Fitting a nanobody to GMP synthase

How does a protein grip a surface where greasy side chains sit right beside polar and charged ones? Covering the greasy groups is usually rewarding, but any polar group buried along with them loses its water and needs a new partner. That is the problem posed by our site, a helical stretch and its neighboring loops on GMP synthase from Chromobacteriaceae. Every structure and every change in binding here is computed rather than measured.

Here is the target: MKPIAIIQHVSLDGPEYFLDYLNRQAIPSRVFQVYAGDTLPEDVSLYAGVASFGGPMSVNDEALHDWILPEIAFLQRAIAADVPVIGHCLGGQLLARALGARVVKADIPEIGWIDLQTEPGTLARAWFGECSPLRVFQWHSDTFALPEGASLLVSSPYCRNQAFLYGGKHLGMQFHCEVKVEMIRQWLQVGYQEIDAHDLPSVMSAEGIAASLEMGMAQSHAQADVIYQRWLRGVYG

And here is our starting nanobody: QLQLVESGGGLVQAGGSMRLSCAASRNIGNFEVGWHRQAPGKQRELVAKIFKTSTDYADSVKGRFTISRDNTKNTVYLQMNSLKVEDTAVYYCAAKAALSGYEYWGQGTQVTVSS

Predicted structure:
Amino acid sequence: MKPIAIIQHVSLDGPEYFLDYLNRQAIPSRVFQVYAGDTLPEDVSLYAGVASFGGPMSVNDEALHDWILPEIAFLQRAIAADVPVIGHCLGGQLLARALGARVVKADIPEIGWIDLQTEPGTLARAWFGECSPLRVFQWHSDTFALPEGASLLVSSPYCRNQAFLYGGKHLGMQFHCEVKVEMIRQWLQVGYQEIDAHDLPSVMSAEGIAASLEMGMAQSHAQADVIYQRWLRGVYG
Amino acid sequence: QLQLVESGGGLVQAGGSMRLSCAASRNIGNFEVGWHRQAPGKQRELVAKIFKTSTDYADSVKGRFTISRDNTKNTVYLQMNSLKVEDTAVYYCAAKAALSGYEYWGQGTQVTVSS
Repeated sequence: MKPIAIIQHVSLDGPEYFLDYLNRQAIPSRVFQVYAGDTLPEDVSLYAGVASFGGPMSVNDEALHDWILPEIAFLQRAIAADVPVIGHCLGGQLLARALGARVVKADIPEIGWIDLQTEPGTLARAWFGECSPLRVFQWHSDTFALPEGASLLVSSPYCRNQAFLYGGKHLGMQFHCEVKVEMIRQWLQVGYQEIDAHDLPSVMSAEGIAASLEMGMAQSHAQADVIYQRWLRGVYG
Repeated sequence: QLQLVESGGGLVQAGGSMRLSCAASRNIGNFEVGWHRQAPGKQRELVAKIFKTSTDYADSVKGRFTISRDNTKNTVYLQMNSLKVEDTAVYYCAAKAALSGYEYWGQGTQVTVSS
């Protein structure tokens, strides 16, 4: 069984629950820590699927991060070879850029547990299930335009483009369904000043995030199971 | 909301020195803080940045400018020495959040270097 290529951009933002899900399914994977010097292979056909994760970087800072353009090229090769891609946060933005869409600063940041609305129709229900609104974890200030030929699946009151599907197999998400309790606690420890800097409806207090952590995590992982099962159907059949 | 207020700008002769201050209304210890400048008719450029103890400078100001912070005052400074006419610009303070990348900007302070 071919492994899934996992692309990690920073030590604080790993594959987390996605990797746990693969391990429970006995699915092999290879983690590429591009921030630490790992290089992506030229031959994407060695992998059954590609999963890209988050980070604080801008997709548009190619001059600062030598892995950005190689990753975009790798994702473009995956798309051309019909190798399914799933992108989380920065990874979703990289996928959007690989499809020719712009990534820009959002009008308003989103931080904390945010309710998303699924778009009407059977496609959004197939990928995200029957639950609406969807409660997900957010920590972002950039947004992507909807790639040409992609379907918008999910939106929020603060950021319209929350998830898109391209080619029936390639899913880009602005939010984090992969996070675990320990990662959020670490992000709160590092980012509490960022939360305190905002007085916005799209930014939840650190106390509010922590108070909802167990319930939010359970809901997020239940939603992740739906998403990952559907994506893996395109990967292995 | 976090507010950034620049001060210390003005007119100075070439070869002179000036110190700019960026006062933050809230704790910015986990923000990357940068000084940017925009000369008339030109695009805004990063001049210097600081994150915790790590600093970085544009090649055009290395050895002449020093960025520093005073955590007790929530203030970041730009010490500018050996000023050149080419340093004439509006100088902006910006604070970038470490996790989201969200940026807060000050309104700017004018620096004019006369020959």

Residues are numbered sequentially along each chain, without an antibody numbering scheme. The binder's CDR1 loop lies against the target helix around Q193, while its CDR3 reaches target W139, H140, S141, W187 and E194. We build each variant on the best design so far, which we call the reference, and keep a mutation only if it improves the prediction.

G29K in CDR1, compared with the reference, produces equivalent predicted binding. The glycine backbone hydrogen-bonds to target Q193, whereas the lysine hardly grazes it. Nearby, binder N27 loses its bond to Q193, and binder N30 bonds to it through the side chain instead of the backbone. Binder K96 also gains a salt bridge to target D61, so gains and losses may cancel.

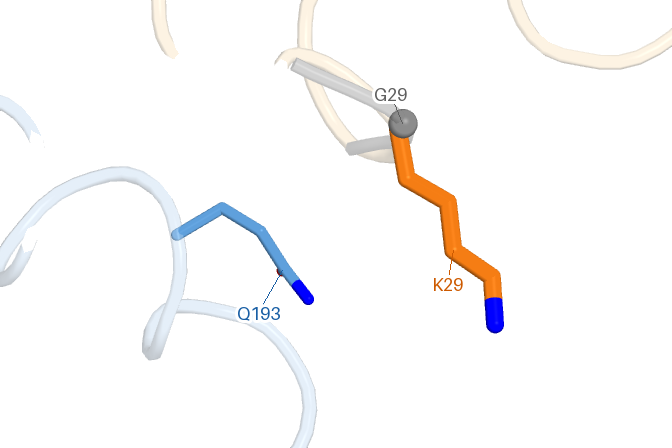
G29K beside target Q193, with the old residue in gray, the new one in orange and the target in blue. The close-ups each come from a single predicted structure, whose polar contacts are dashed; the text counts only contacts that most of the models share.

S100F in CDR3 seems to hurt modelled binding badly. The serine rests against target H140, bonds through its backbone to S141 and E194, and offers its hydroxyl to E194. With phenylalanine, no reliable pose emerges, so we can only infer that a large ring is ill suited to this polar spot.

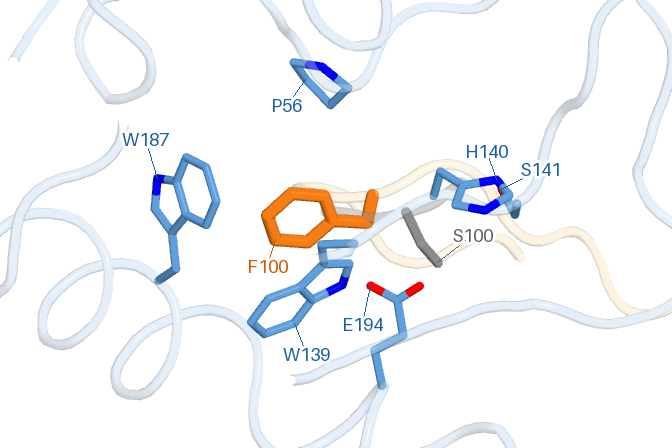
S100F among target W139, H140, S141 and E194.

The S100N variant is expected to bind less tightly than the reference. Asparagine can make hydrogen bonds, yet the serine's well-defined contacts again give way to an uncertain placement. Polarity alone is apparently not enough.

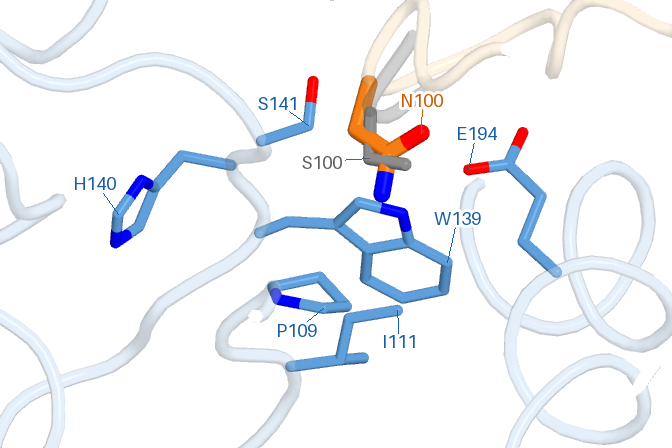
S100N with target W139, H140, S141 and E194.

Y102D in CDR3 produces about the same computed binding as the reference. The tyrosine lies against target P109, S141 and H198. Aspartate keeps only S141 of these, but adds a backbone hydrogen bond to it and a salt bridge to target K105. Meanwhile, the backbone of binder A98 bonds to target E194, and binder L99 leaves target V190. It looks like an even trade, and the tyrosine stays.

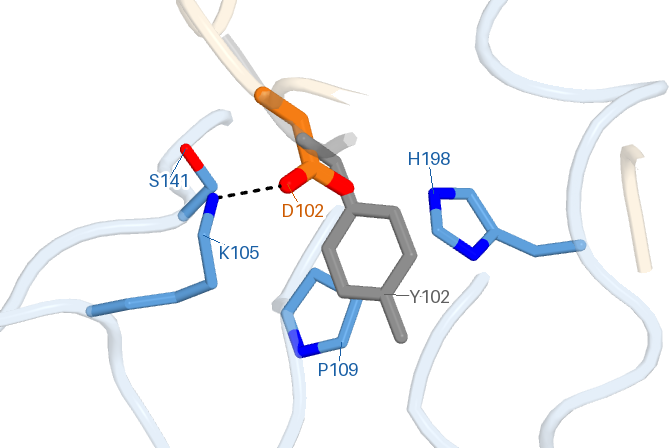
Y102D with target K105, P109, S141 and H198.

A98P, also in CDR3, seems to help predicted binding. Alanine only brushes target P56 and E194, while proline settles against V190 and E194. Proline also restricts the backbone, which may hold the loop in a useful shape. The salt bridge from binder K96 to target D61 appears too, though we saw it with G29K without a net gain. A98P joins the reference.

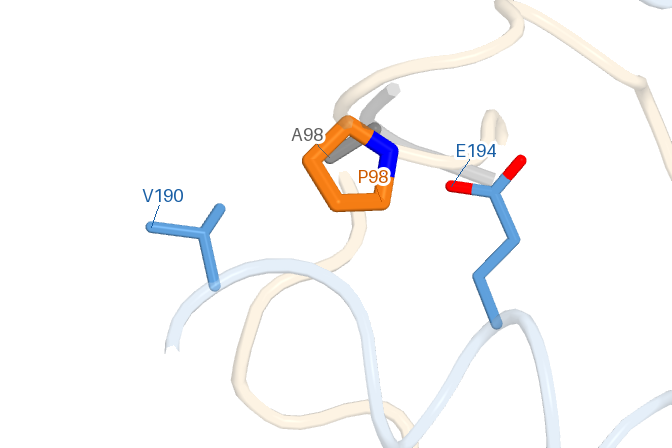
A98P beside target V190 and E194.

The S100H variant should, by prediction, bind far less tightly than this new reference. Histidine replaces the small hydroxyl that bonds to target E194 with a ring, and the binder can no longer be placed with confidence. Crowding is a plausible cause.

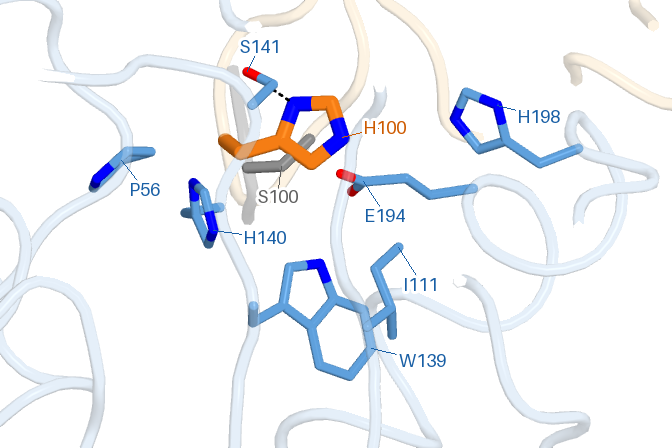
S100H among target W139, H140, S141, E194 and H198.

N27H in CDR1 leaves modelled binding level with the reference. Asparagine both touches target Q193 and hydrogen-bonds to it; histidine keeps the touch without the bond. That suggests this bond is worth little, as is common when water can do the same job.

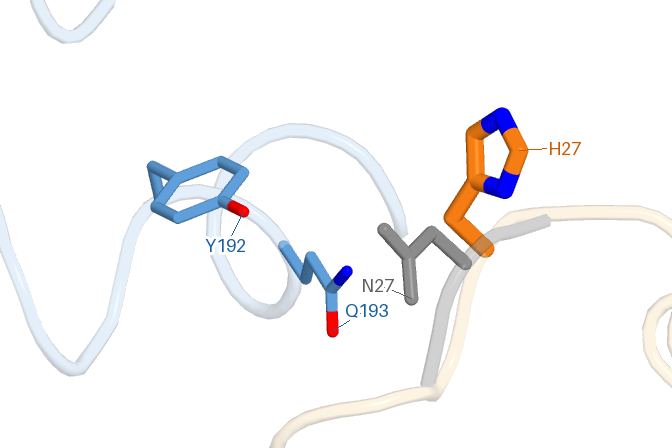
N27H near target Y192 and Q193.

F31Y in CDR1 appears to weaken computed binding. Either ring lies against target Q193 and E194, while over in CDR3, binder Y102 gains contact with target K105 and loses a backbone bond to S141. The added hydroxyl may be awkward to accommodate, but the local contacts do not explain the loss.

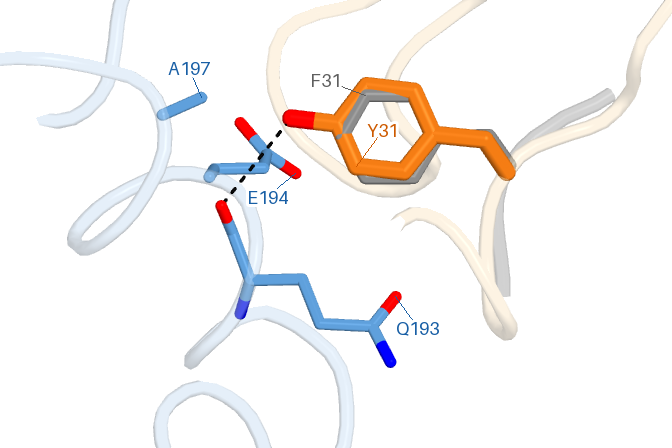
F31Y with target Q193, E194 and A197.

The L99A variant is expected to bind much less tightly than the reference. This CDR3 leucine nestles against target W139, W187 and V190, with its backbone bonded to E194. Alanine yields no trustworthy pose, probably because a methyl group cannot cover that hydrophobic patch.

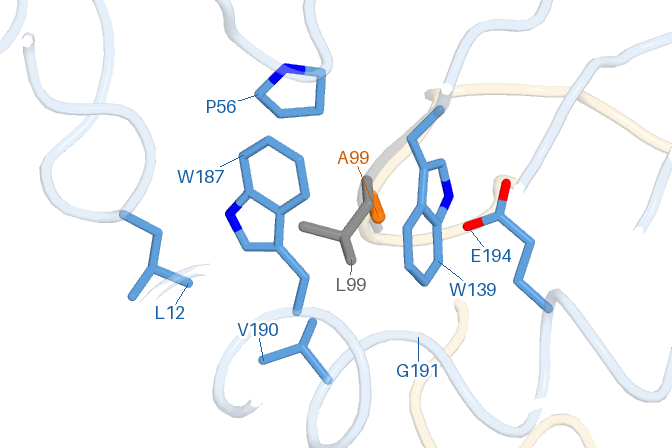
L99A among target W139, W187, V190 and E194.

E103D in CDR3 produces predicted binding equivalent to the reference. Glutamate has no lasting contact with the target. With aspartate, the backbone bonds to target K105, and binder Y102 leans on that lysine too. Notice that extra contacts need not make a better design.

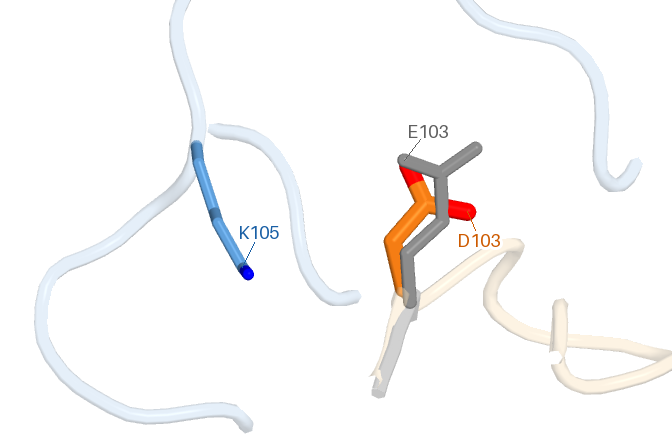
E103D beside target K105.

N30L in CDR1 seems to help binding in the model. Asparagine hydrogen-bonds to the backbone of target V190. Leucine gives that up, keeps the packing and backbone bond with Q193, and spreads onto V190 and Y192. Burying nonpolar surface here presumably pays more than the polar bond does. We carry N30L forward alongside A98P.

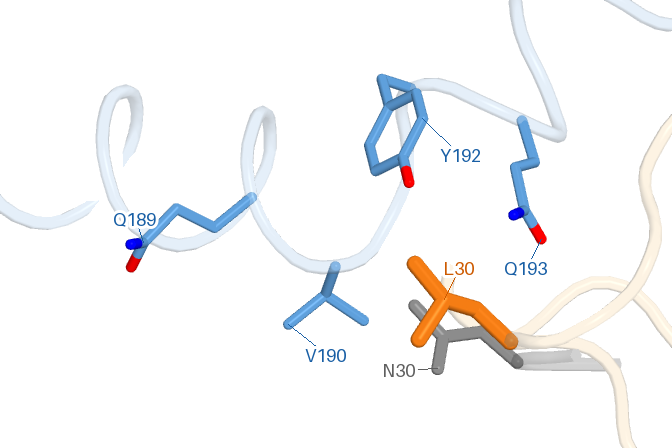
N30L with target Q189, V190, Y192 and Q193.

The L30T variant is predicted to bind less tightly than the updated reference. Threonine holds on to target Q193 and even adds a side-chain hydrogen bond to it, but loses V190 and Y192. This supports the idea that nonpolar reach is what counts at this position.

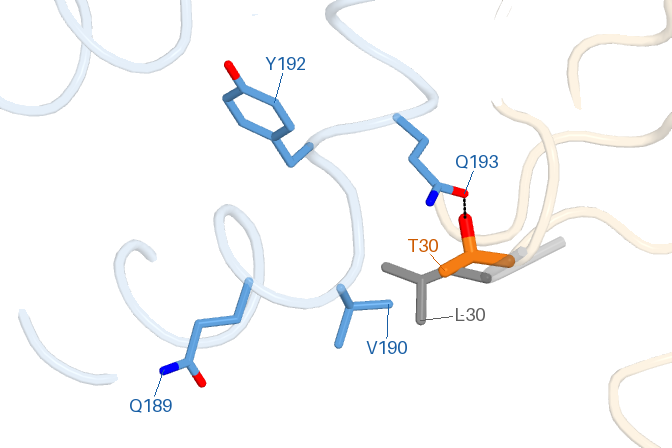
L30T with target Q189, V190, Y192 and Q193.

L99F produces far looser computed binding than the reference. Phenylalanine still meets target W139 and W187, but lacks leucine's contact with V190 and its backbone bond to E194. Taken with the alanine result, this suggests that the patch selects for shape as well as greasiness.

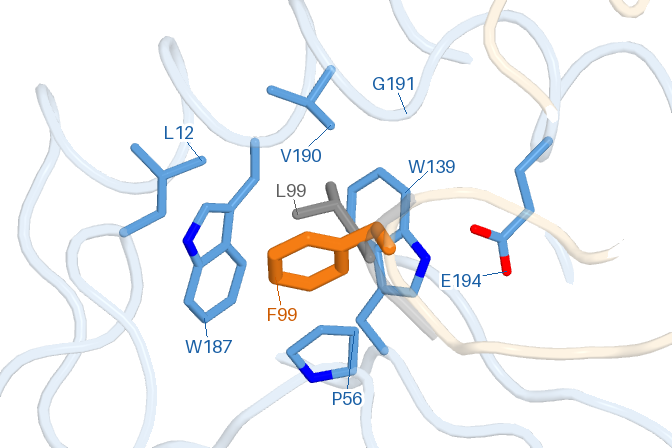
L99F among target W139, W187, V190 and E194.

S100V seems to hurt predicted binding severely. Valine keeps the backbone bonds to target S141 and E194 and touches W139, H140 and S141. Elsewhere, binder Q1 gains a backbone bond to target D199, and binder L99 reaches target G191. What disappears is the hydroxyl's bond to E194. Setting a nonpolar group beside a carboxylate while removing its partner is likely to be costly.

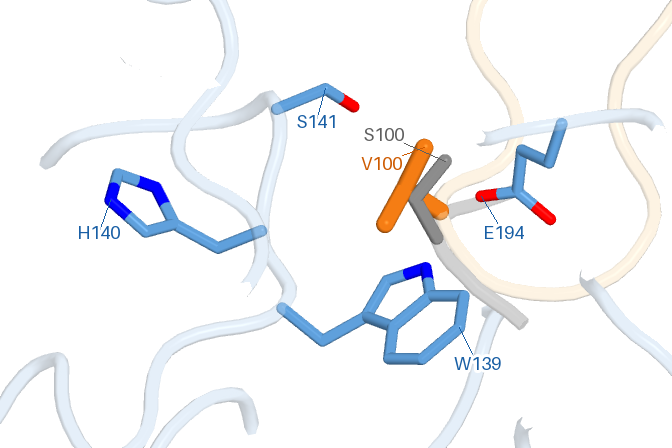
S100V with target W139, H140, S141 and E194.

The N27G variant is expected to bind more tightly than the reference. Asparagine's packing and hydrogen bond with target Q193 dwindle to a faint touch, while the backbone of binder Q1 gains a bond to target D199. The contacts offer no clear explanation. Since histidine also drops the Q193 bond, without benefit, glycine's backbone freedom may be what lets the loop settle. N27G enters the reference.

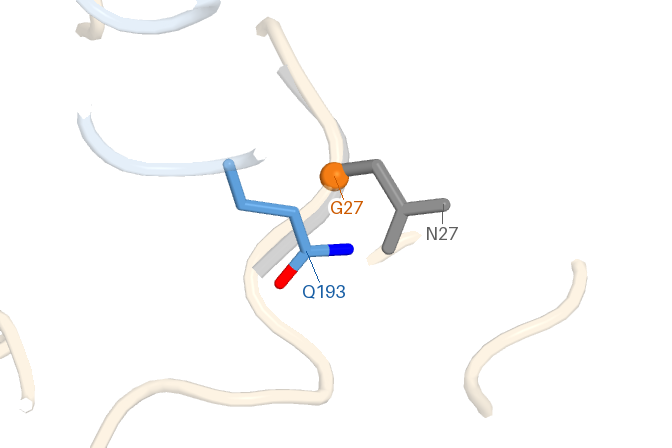
N27G beside target Q193.

F31T, compared with that reference, produces looser modelled binding. The ring's packing against target Q193 and E194 is gone, threonine finds no stable partner, and the binder shifts. Binder Q1 and L2 lose their holds on target D199 and A197, respectively, with L2 moving onto Q193. Binder E32 meets target L64 and comes close to the like charge of D61. The ring may therefore help set the binder's orientation.

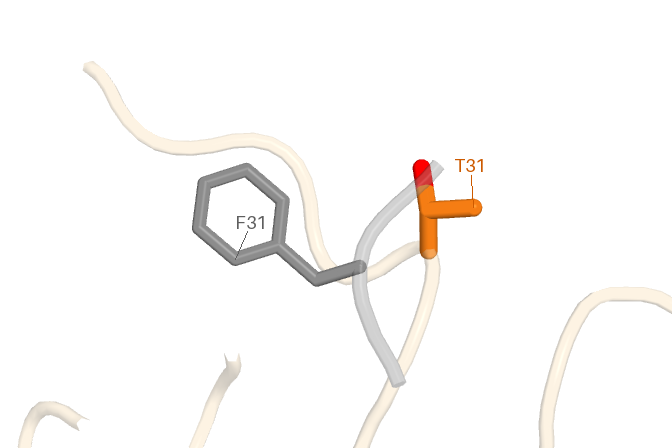
F31T, with the old binder laid onto the new pose and no target residue close enough to draw.

Our best design, then, is N27G+N30L+A98P. It is predicted to bind far better than the starting nanobody, and its interface is modelled with confidence.

Here is its sequence: QLQLVESGGGLVQAGGSMRLSCAASRGIGLFEVGWHRQAPGKQRELVAKIFKTSTDYADSVKGRFTISRDNTKNTVYLQMNSLKVEDTAVYYCAAKAPLSGYEYWGQGTQVTVSS

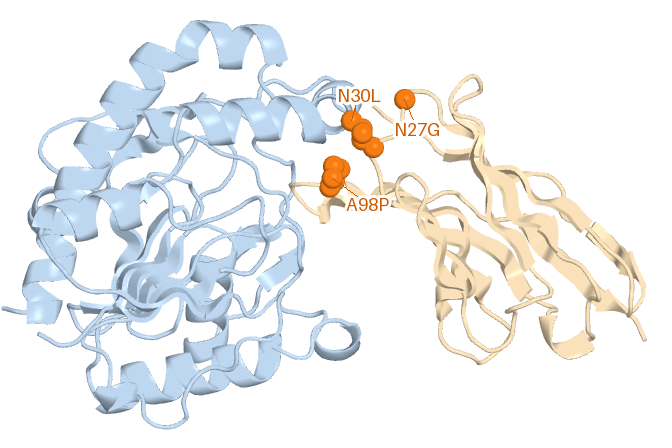
The whole final complex, with the target in pale blue, the binder in pale orange and N27G+N30L+A98P marked by orange spheres.

So what does this target want? The predictions favor a closely fitted CDR3, with leucine at binder position 99 against target W139, W187 and V190, and serine at 100 giving its small hydroxyl to target E194. Every replacement tried at these positions fares worse. Beside them, proline at 98 adds contact with target V190 and may steady the loop.

In CDR1, they favor glycine at 27, leucine at 30 along target Y192 and Q193, and phenylalanine at 31 over target Q193 and E194. Binder Q1, L2, R26 and Y104 complete the modelled interface along target D196 to D199, though their importance is untested. Binder positions 29, 102 and 103 each tolerate the charged residue tried there, without gain.

The predictions argue against bulk or loss of the hydroxyl at 100, a tiny or aromatic side chain at 99, a short polar one at 30, and removing or hydroxylating the ring at 31. Overall, they favor nonpolar side chains that fit the surface closely, with a polar partner kept in place for target E194.